Mutating a nanobody against an Asp23/Gls24 family protein

The target is an Asp23/Gls24 family envelope stress response protein, or possibly one domain of it, from a Candidatus Acetothermia bacterium. The binder is a nanobody, numbered sequentially along its chain.

Target sequence: MAEARVEVQLPFGRLVLRPEVLAAIVGKTVDQIEGVKLWHPKGFMGVLGGESGVELDFPEPGVISVNVKIAVMYGYPVHEVAQGVQQAVREALEGFAGVRAKEVNVYVQEVFLPELELEGGEDAAE

Starting nanobody: DVQLVESGGGLVQPGGSLRLSCAASESIAGIPTLAWYRQGPGEQRELVAVIIGSRVTIYADSVKGRFTISRDNAKNMVYLLMSNLRPEDTAVYYCNRGKKAPWGQGTQVTVSS

Backbone model:
Amino acid sequence: MAEARVEVQLPFGRLVLRPEVLAAIVGKTVDQIEGVKLWHPKGFMGVLGGESGVELDFPEPGVISVNVKIAVMYGYPVHEVAQGVQQAVREALEGFAGVRAKEVNVYVQEVFLPELELEGGEDAAE
Amino acid sequence: DVQLVESGGGLVQPGGSLRLSCAASESIAGIPTLAWYRQGPGEQRELVAVIIGSRVTIYADSVKGRFTISRDNAKNMVYLLMSNLRPEDTAVYYCNRGKKAPWGQGTQVTVSS
């Protein structure tokens, strides 16, 4: 079985990206979006996976399809947030890795409550 | 950390318009979310508008249809175009990337007849 990976042409060769790198870009992008967290499976499966809320498919060379599971903070409009996730993920993959996302499918797995403080206001490197 | 500096506030009559600007100290092209918040006298800071990626926008119900958020990655600017202003829009307005990023000084908008 051929390993799934993405290859991008460069002037003097190629860039080869492992799925884990692409999934990390997606997960990190989602976690930077206000009112959104990357969803993680709970229990035993959650313990095993780092970026398990992200699944990638490779329909064509240099093209990926993304499935991302998210949690949305109560009070944020889910439909519009999901569109924002699609836009941010597409732009991050194109900008960071030079890969085109054919589609980004967003699965809202849960709604969470804001923490009493600090959900969007503190850049807390202390 | 990117530094964000707000400007463009002022005194305006009800029904008037203002455009707020937010200048970033470094590139915003890689920042997935940028937002405007406001804090009125004696009130909690509240979300006004969010831009996610380059063009997905979300607005608080109180400003929907009157305010427009945009970003210009080439100029490292975020804007809030405010139209049909009302006295209840009076507040200090802040630009922020969220996720506990530090707050700037803000820019005062005062809507008074």
């Amino acid at each position: 079985m051929a390993e799934a990976r993405v290859e991008v042409q460069l002037p003097f060769g190629r860039l080869v990206l492992r799925p884990e790198v692409l999934a990390a870009i997606v997960g990190k992008t989602v976690d930077q979006i206000e009112g959104v967290k990357l969803w993680h499976p709970k229990g035993f499966m959650g313990v095993l996976g780092g970026e398990s809320g992200v699944e990638l498919d490779f329909p064509e060379p240099g093209v990926i399809s993304v499935n991302v599971k998210i949690a949305v903070m109560y009070g944020y409009p889910v439909h519009e947030v999901a569109q924002g996730v699609q836009q941010a993920v597409r732009e991050a993959l194109e900008g960071f890795a030079g890969v085109r996302a054919k589609e980004v499918n967003v699965y809202v797995q849960e709604v969470f409550l804001p923490e009493l403080e600090l959900e969007g206001g503190e850049d807390a490197a202390e | 950390d990117v530094q964000l500096v707000e400007s463009g506030g002022g005194l305006v009559q009800p029904g008037g318009s203002l455009r707020l600007s937010c200048a970033a100290s470094e590139s915003i092209a890689g920042i997935p979310t940028l937002a405007w918040y406001r804090q009125g006298p004696g009130e909690q800071r509240e979300l006004v508008a969010v831009i996610i990626g380059s063009r997905v926008t979300i607005y608080a119900d109180s400003v929907k249809g009157r305010f427009t958020i945009s970003r210009d990655n080439a100029k490292n600017m975020v804007y809030l175009l405010m139209s049909n202003l009302r006295p209840e829009d009076t507040a200090v307005y802040y630009c922020n990337r969220g996720k506990k990023a530090p707050w700037g000084q803000g820019t005062q908008v005062t809507v008074s007849s």

The site consists of helices and adjoining loops. Initially, the nanobody's CDR2 lies along the target's Pro77 to Glu91 stretch, while CDR1 and CDR3 approach around target Gln32. Every structure and mutational effect here is inferred from computation, with nothing measured. Each variant is built on the best design so far, the incumbent, and mutated residues always belong to the nanobody.

1. According to the prediction, leucine in place of Gly30 makes the nanobody better at holding the target. Glycine at this CDR1 position has no lasting contact, whereas leucine rests against target Gly95 and Phe96. Covering that nonpolar patch plausibly explains the gain, and Leu30 is carried forward.

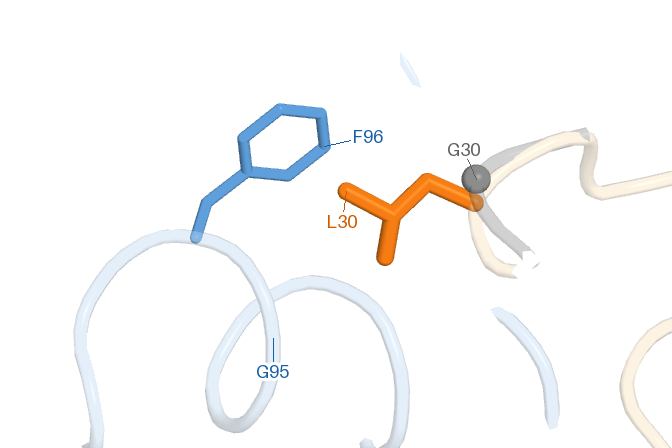
Leucine in place of Gly30 beside Gly95 and Phe96, with the old side chain gray, the new one orange and target residues blue. Throughout, dashed lines are the polar contacts of just the one model drawn; the text follows the consensus of the predictions, so the two can differ.

2. Next to the incumbent, the variant with isoleucine in place of Pro32 is predicted to bind far worse. This CDR1 proline sits against target Thr29 and Gln32, and the variant cannot be placed reliably. Isoleucine is also nonpolar, so the ring's shape or its restraint on the backbone may be what matters.

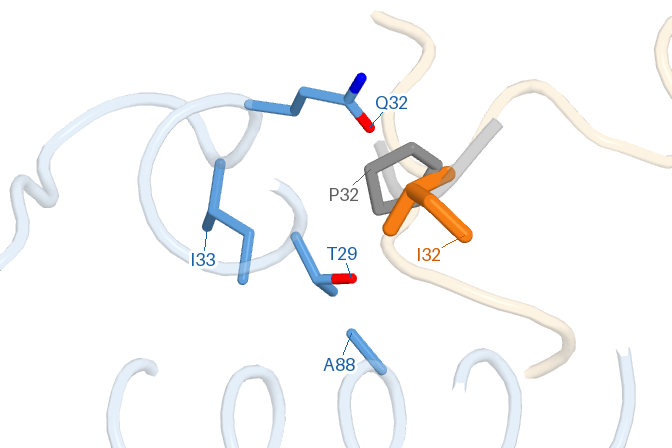
Isoleucine in place of Pro32, with target Thr29, Gln32, Ile33 and Ala88.

3. The computed binding call for valine in place of Ile58 is a loss. In CDR2, isoleucine spans target Pro77, Glu80 and Val81, but valine reaches only Pro77. Being a carbon shorter, it apparently leaves this surface underfilled.

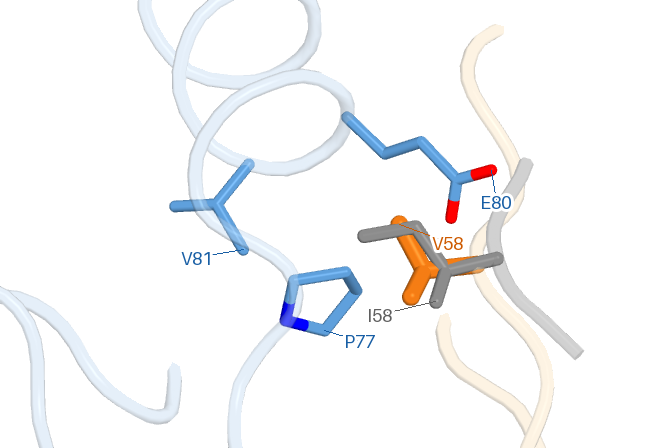
Valine in place of Ile58, with target Pro77, Glu80 and Val81.

4. Carrying leucine in place of Val56 and alanine in place of Gly98, the nanobody is predicted to be a much weaker binder. In the incumbent, CDR2's Val56 nestles against target Gln83, Gly84 and Gln87, while CDR3's Gly98 grazes target Glu34. The variant finds no dependable position, and either enlargement could be crowding the interface.

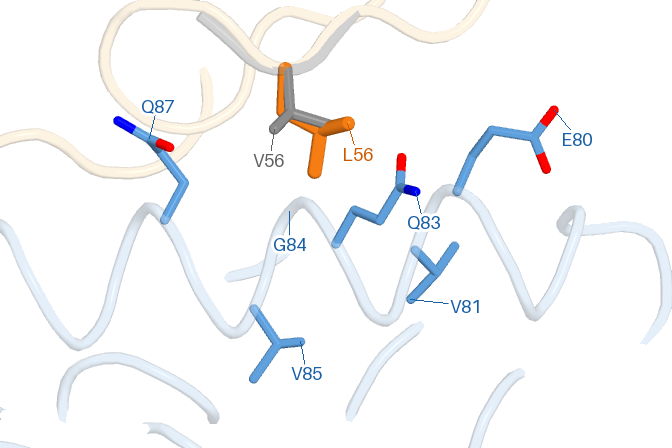
Leucine in place of Val56, overlaid on the earlier pose near target Gln83, Gly84 and Gln87.

5. After putting tyrosine in place of Ile52 and lysine in place of Ile58, the nanobody is expected to bind far more loosely. CDR2's Ile52 normally meets target Ile33 and Gly84, and Ile58 covers Pro77, Glu80 and Val81. No convincing arrangement emerges. A bulky ring and a charge could each upset these close contacts, but their effects cannot be separated.

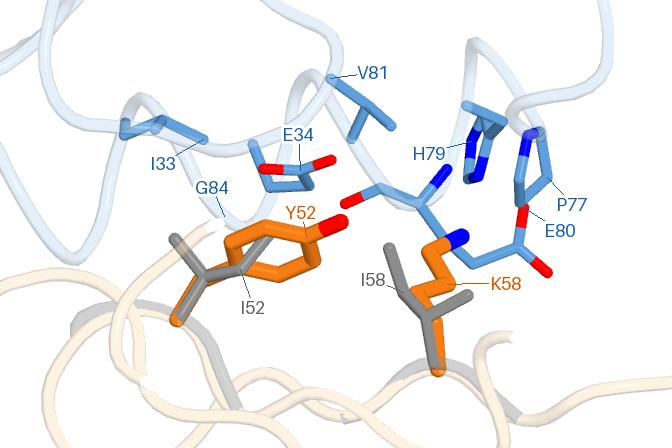
Tyrosine in place of Ile52 and lysine in place of Ile58, overlaid on the earlier pose near target Ile33, Pro77, Val81 and Gly84.

6. The prediction has threonine in place of Pro32 making the nanobody much worse at holding the target. Proline's fit against target Thr29 and Gln32 gives way to an uncertain placement. A small polar residue fares as poorly as isoleucine, which points toward something specific to proline.

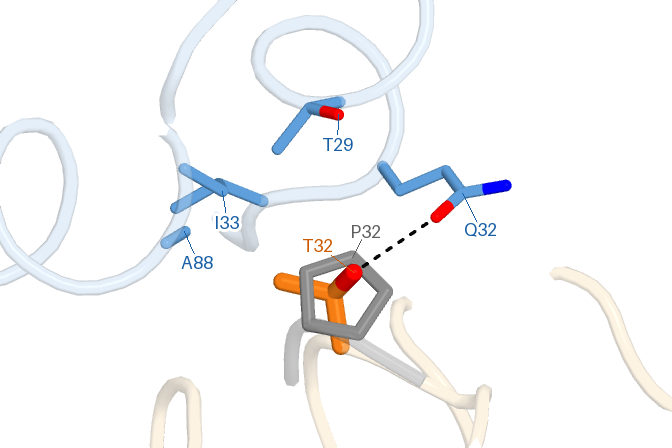
Threonine in place of Pro32, with target Thr29, Gln32, Ile33 and Ala88.

7. Against the incumbent, the variant with glutamine in place of both Pro32 and Lys99 binds far worse in the model. It gives up the proline and a CDR3 lysine that hydrogen-bonds to target Glu34 through its backbone and to the backbone of target Val36. Its docking is unresolved. Losing proline could suffice, so this says little about Lys99.

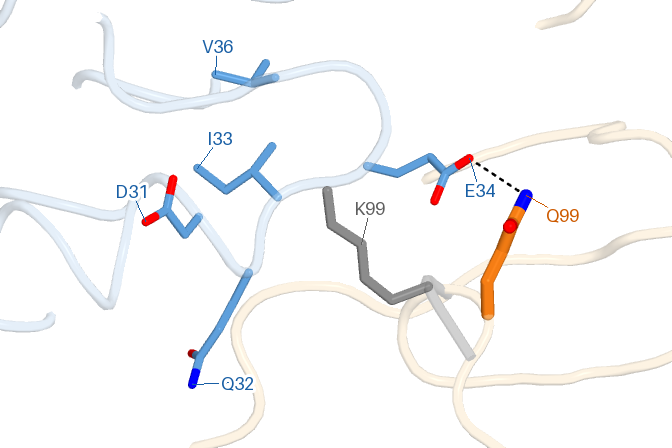
Glutamine in place of Lys99, with target Gln32, Glu34 and Val36.

8. For proline in place of Leu30, the predicted call is a loss. Leucine covers target Gly95 and Phe96, while proline only brushes Phe96. The compact ring seems to lack the reach this patch rewards.

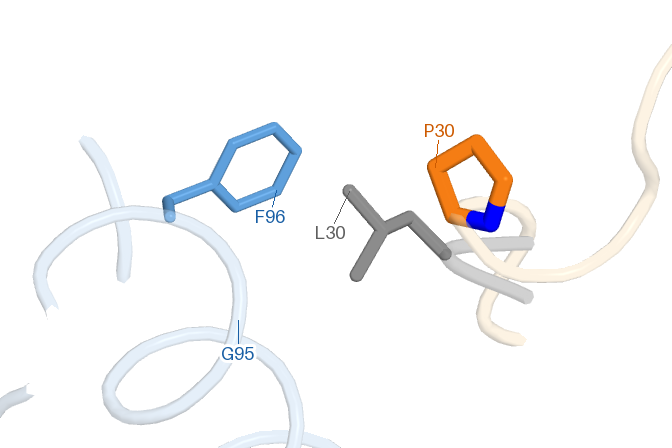
Proline in place of Leu30, with target Gly95 and Phe96.

9. With serine in place of Thr33 and threonine in place of Arg55, the nanobody is predicted to be a much stronger binder. In CDR1, Thr33 only skims target Gln32, Ile33 and Glu34, whereas serine settles against Ile33 and hydrogen-bonds to Glu34's backbone. In CDR2, Arg55 makes marginal contact with target Gln87, whereas threonine hydrogen-bonds to it through backbone and side chain. The nanobody's Tyr37, Leu47 and Val50 also close in on Glu34. Smaller side chains may allow closer seating, though neither mutation can be credited alone. Both are carried forward.

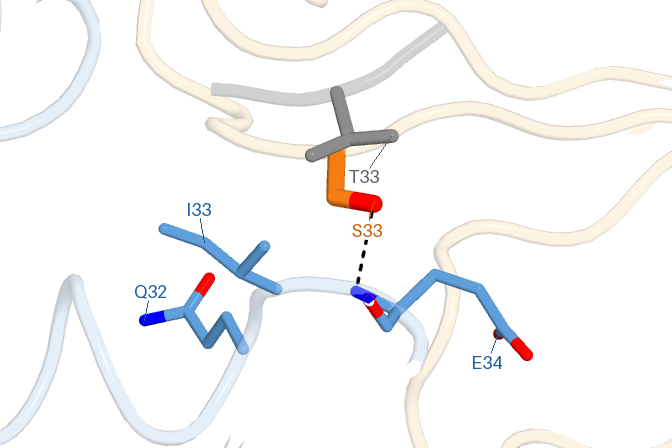
Serine in place of Thr33, with target Gln32, Ile33 and Glu34.

10. With serine in place of Lys99 and glycine in place of Lys100, the nanobody is expected to bind about as before. Lys99 now leans on target Gln32, and serine just grazes Asp31 and Gln32. Position 100 has no persistent partner either way. The nanobody's Arg97 also loses its hydrogen bond to Gln32, so these CDR3 contacts seem to contribute little. The incumbent stays.

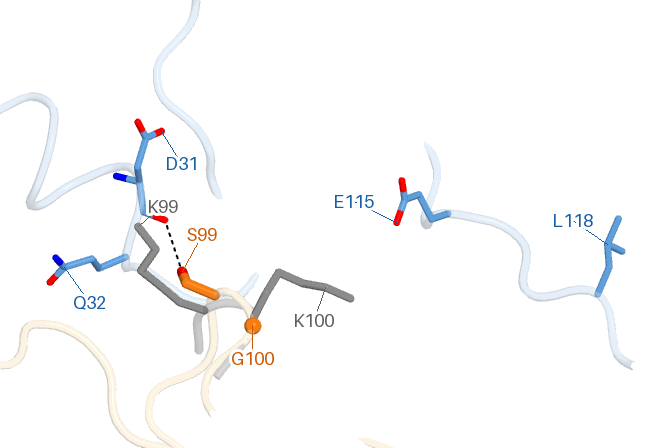
Serine in place of Lys99 and glycine in place of Lys100, with target Asp31, Gln32, Glu115 and Leu118.

11. By the prediction, phenylalanine in place of Leu30 together with valine in place of Ser54 makes the nanobody worse at holding the target. Phenylalanine still covers target Gly95 and Phe96. In CDR2, valine keeps a backbone bond to target Glu91 but lacks serine's hydroxyl bond to it, and positions 54 to 56 lose their backbone bonds to target Gln87. Lys99 gains a bond to target Ile33's backbone, while Leu47 leaves target Glu34. The thinner polar network is a plausible cause, though neither mutation is isolated.

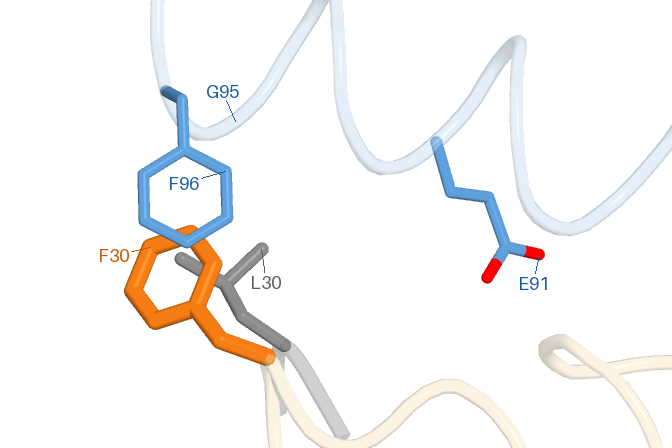
Phenylalanine in place of Leu30, with target Glu91, Gly95 and Phe96.

12. Compared with the incumbent, the variant with arginine in place of Ile58 is modelled as binding far worse. Arginine abandons target Pro77, Glu80 and Val81 for Tyr76. The framework suffers too, with Tyr37 and Leu47 no longer resting on target Glu34, and Leu47 parting from Tyr76. Despite the acidic Glu80 nearby, this spot appears to favor a fitted hydrocarbon over a long cation.

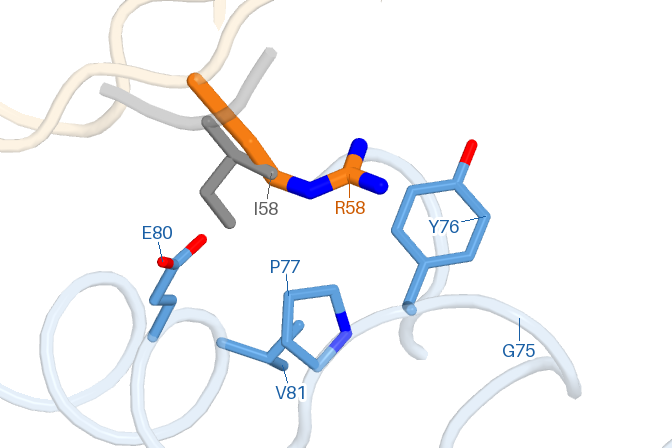
Arginine in place of Ile58, with target Tyr76, Pro77, Glu80 and Val81.

13. The computed call for arginine in place of Ser33 plus tyrosine in place of Ile52 is a large loss. Both original residues touch target Ile33, with serine also bonding to Glu34's backbone and isoleucine meeting Gly84. The variant has no trustworthy placement. There may be too little room, although either mutation could be responsible.

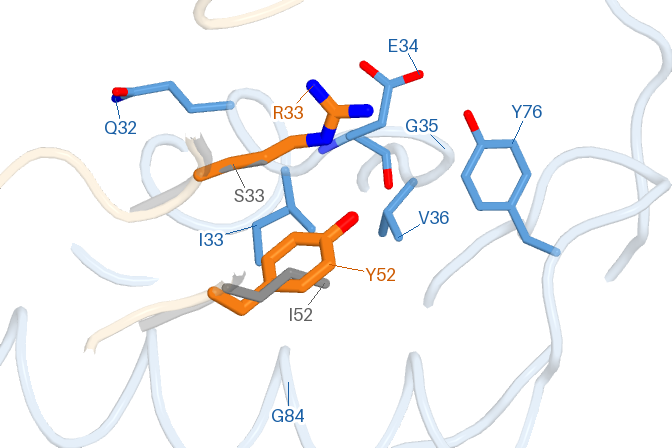
Arginine in place of Ser33 and tyrosine in place of Ile52, overlaid on the earlier pose near target Ile33, Glu34 and Gly84.

14. Carrying alanine in place of Leu30 and glycine in place of Ser54, the nanobody is predicted to be weaker than the incumbent. Alanine loses target Gly95 and scarcely reaches Phe96. Glycine retains the backbone bond to target Glu91, but not serine's side-chain bond to it or the backbone bond to Gln87. Either loss could contribute.

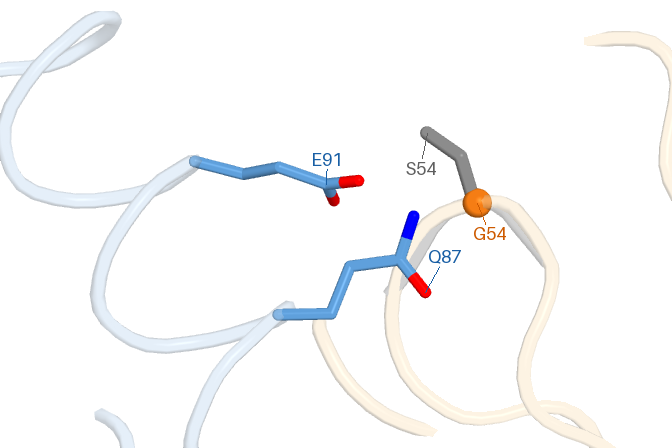
Glycine in place of Ser54, with target Gln87 and Glu91.

15. With histidine in place of Arg97, the nanobody is expected to bind much as before. This CDR3 arginine hydrogen-bonds to target Gln32, while histidine holds no regular contact. The bond again looks dispensable, and the incumbent stays.

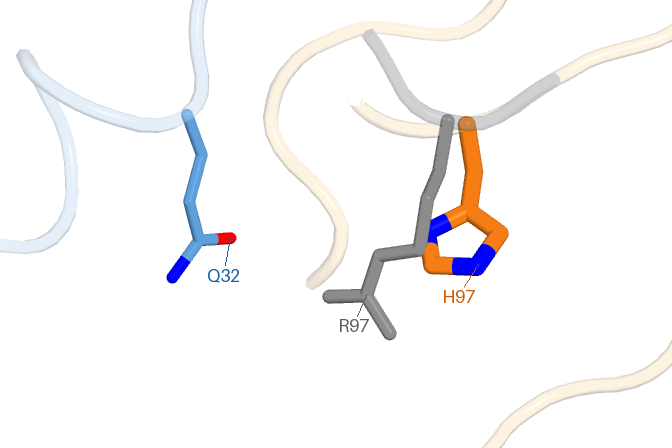
Histidine in place of Arg97, with target Gln32.

16. In the prediction, isoleucine in place of Pro32, now alongside Ser33 and Thr55, makes the nanobody far worse at holding the target. Isoleucine keeps proline's contacts with target Thr29 and Gln32, yet the nanobody's Ser54 and Thr55 lose their hydrogen bonds to target Gln87. Proline may therefore set the seating on which CDR2 depends.

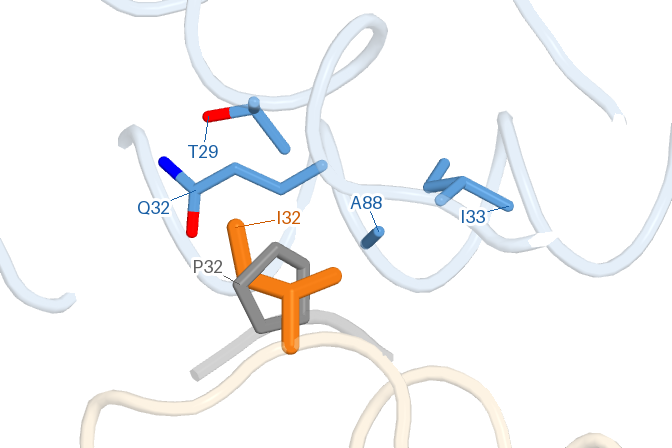
Isoleucine in place of Pro32, with target Thr29, Gln32, Ile33 and Ala88.

17. Next to the incumbent, the variant with isoleucine in place of Lys100 is predicted to bind about equally well. Lysine has no consistent contact, and isoleucine merely brushes target Gln32. A hydrophobe seems to find little to bury here, so the incumbent stays.

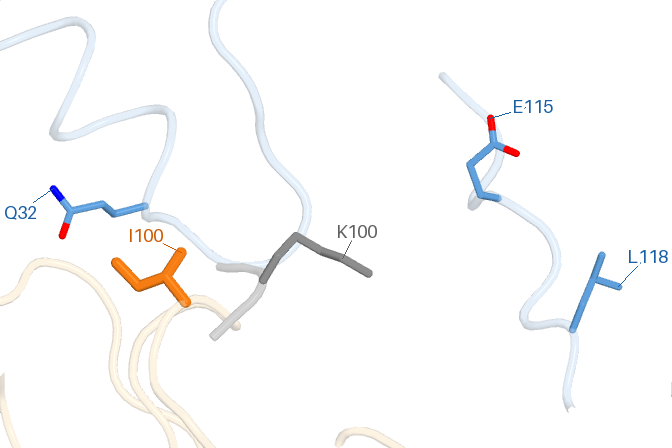
Isoleucine in place of Lys100, with target Gln32, Glu115 and Leu118.

18. For isoleucine in place of both Thr55 and Lys99, the modelled call is a loss. Ile55 touches target Gln87 without hydrogen bonding, and the nanobody's Ser54 and Val56 lose their backbone bonds to it. Ile99 trades target Gln32 for a faint contact with Glu34. Since position 99 tolerates serine in variant 10, position 55 is the likelier cause, though it is not tested alone.

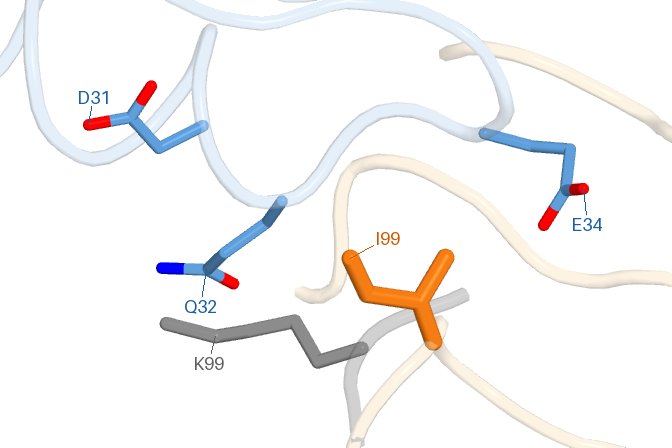
Isoleucine in place of Lys99, with target Asp31, Gln32 and Glu34.

19. After putting aspartate in place of Val56 and histidine in place of Arg97, the nanobody is expected to bind far more loosely. Valine lies against target Gln83, Gly84 and Gln87, with a backbone bond to Gln87, and arginine bonds to target Gln32. The variant cannot be docked with confidence. Histidine alone changes little, which implicates aspartate, presumably because burying a charge against this helix is costly.

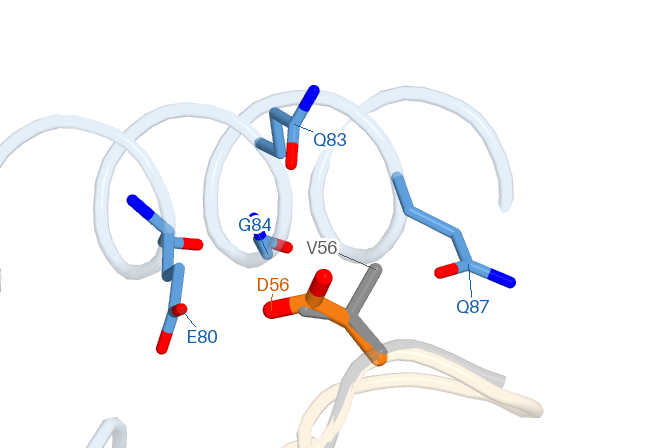
Aspartate in place of Val56, overlaid on the earlier pose near target Glu80, Gln83, Gly84 and Gln87.

The best design overall is variant 9, with Leu30, Ser33 and Thr55. Its modelled interface is confident, and it is predicted to bind far better than the starting nanobody.

Final sequence: DVQLVESGGGLVQPGGSLRLSCAASESIALIPSLAWYRQGPGEQRELVAVIIGSTVTIYADSVKGRFTISRDNAKNMVYLLMSNLRPEDTAVYYCNRGKKAPWGQGTQVTVSS

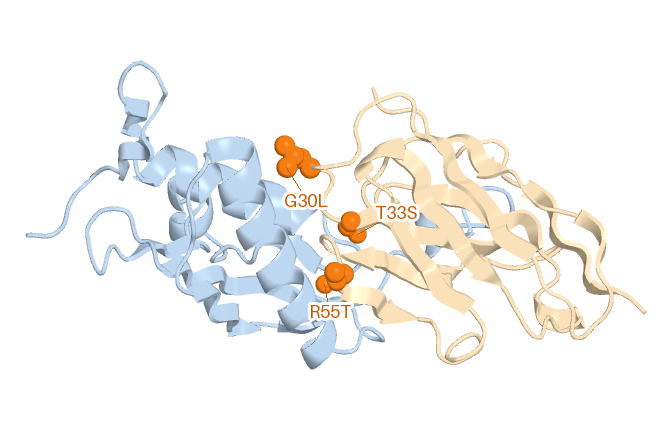
The final complex, with the target pale blue, the nanobody pale orange and side chains that differ from the start as orange spheres.

For this target, the predictions favor fitted nonpolar side chains in CDR1 and CDR2: Leu30 over target Gly95 and Phe96, Pro32 against target Thr29 and Gln32, and Ile58 across target Pro77, Glu80 and Val81. Ile52 and Val56 beside target Gly84 also look worth keeping, though they are only changed in paired mutations.

They also favor small hydroxyl-bearing residues, with Ser33 bonding to the backbone of target Glu34 and Ser54 and Thr55 engaging target Gln87 and Glu91. The nanobody's Tyr37, Leu47 and Val50 complete the contact around Glu34, while positions 97, 99 and 100 appear more forgiving. The predictions argue against replacing Pro32, shortening Leu30 or Ile58, or putting a charge at 56 or 58 and, less certainly, against adding bulk at 33 or 52 or removing the hydroxyls at 54 and 55.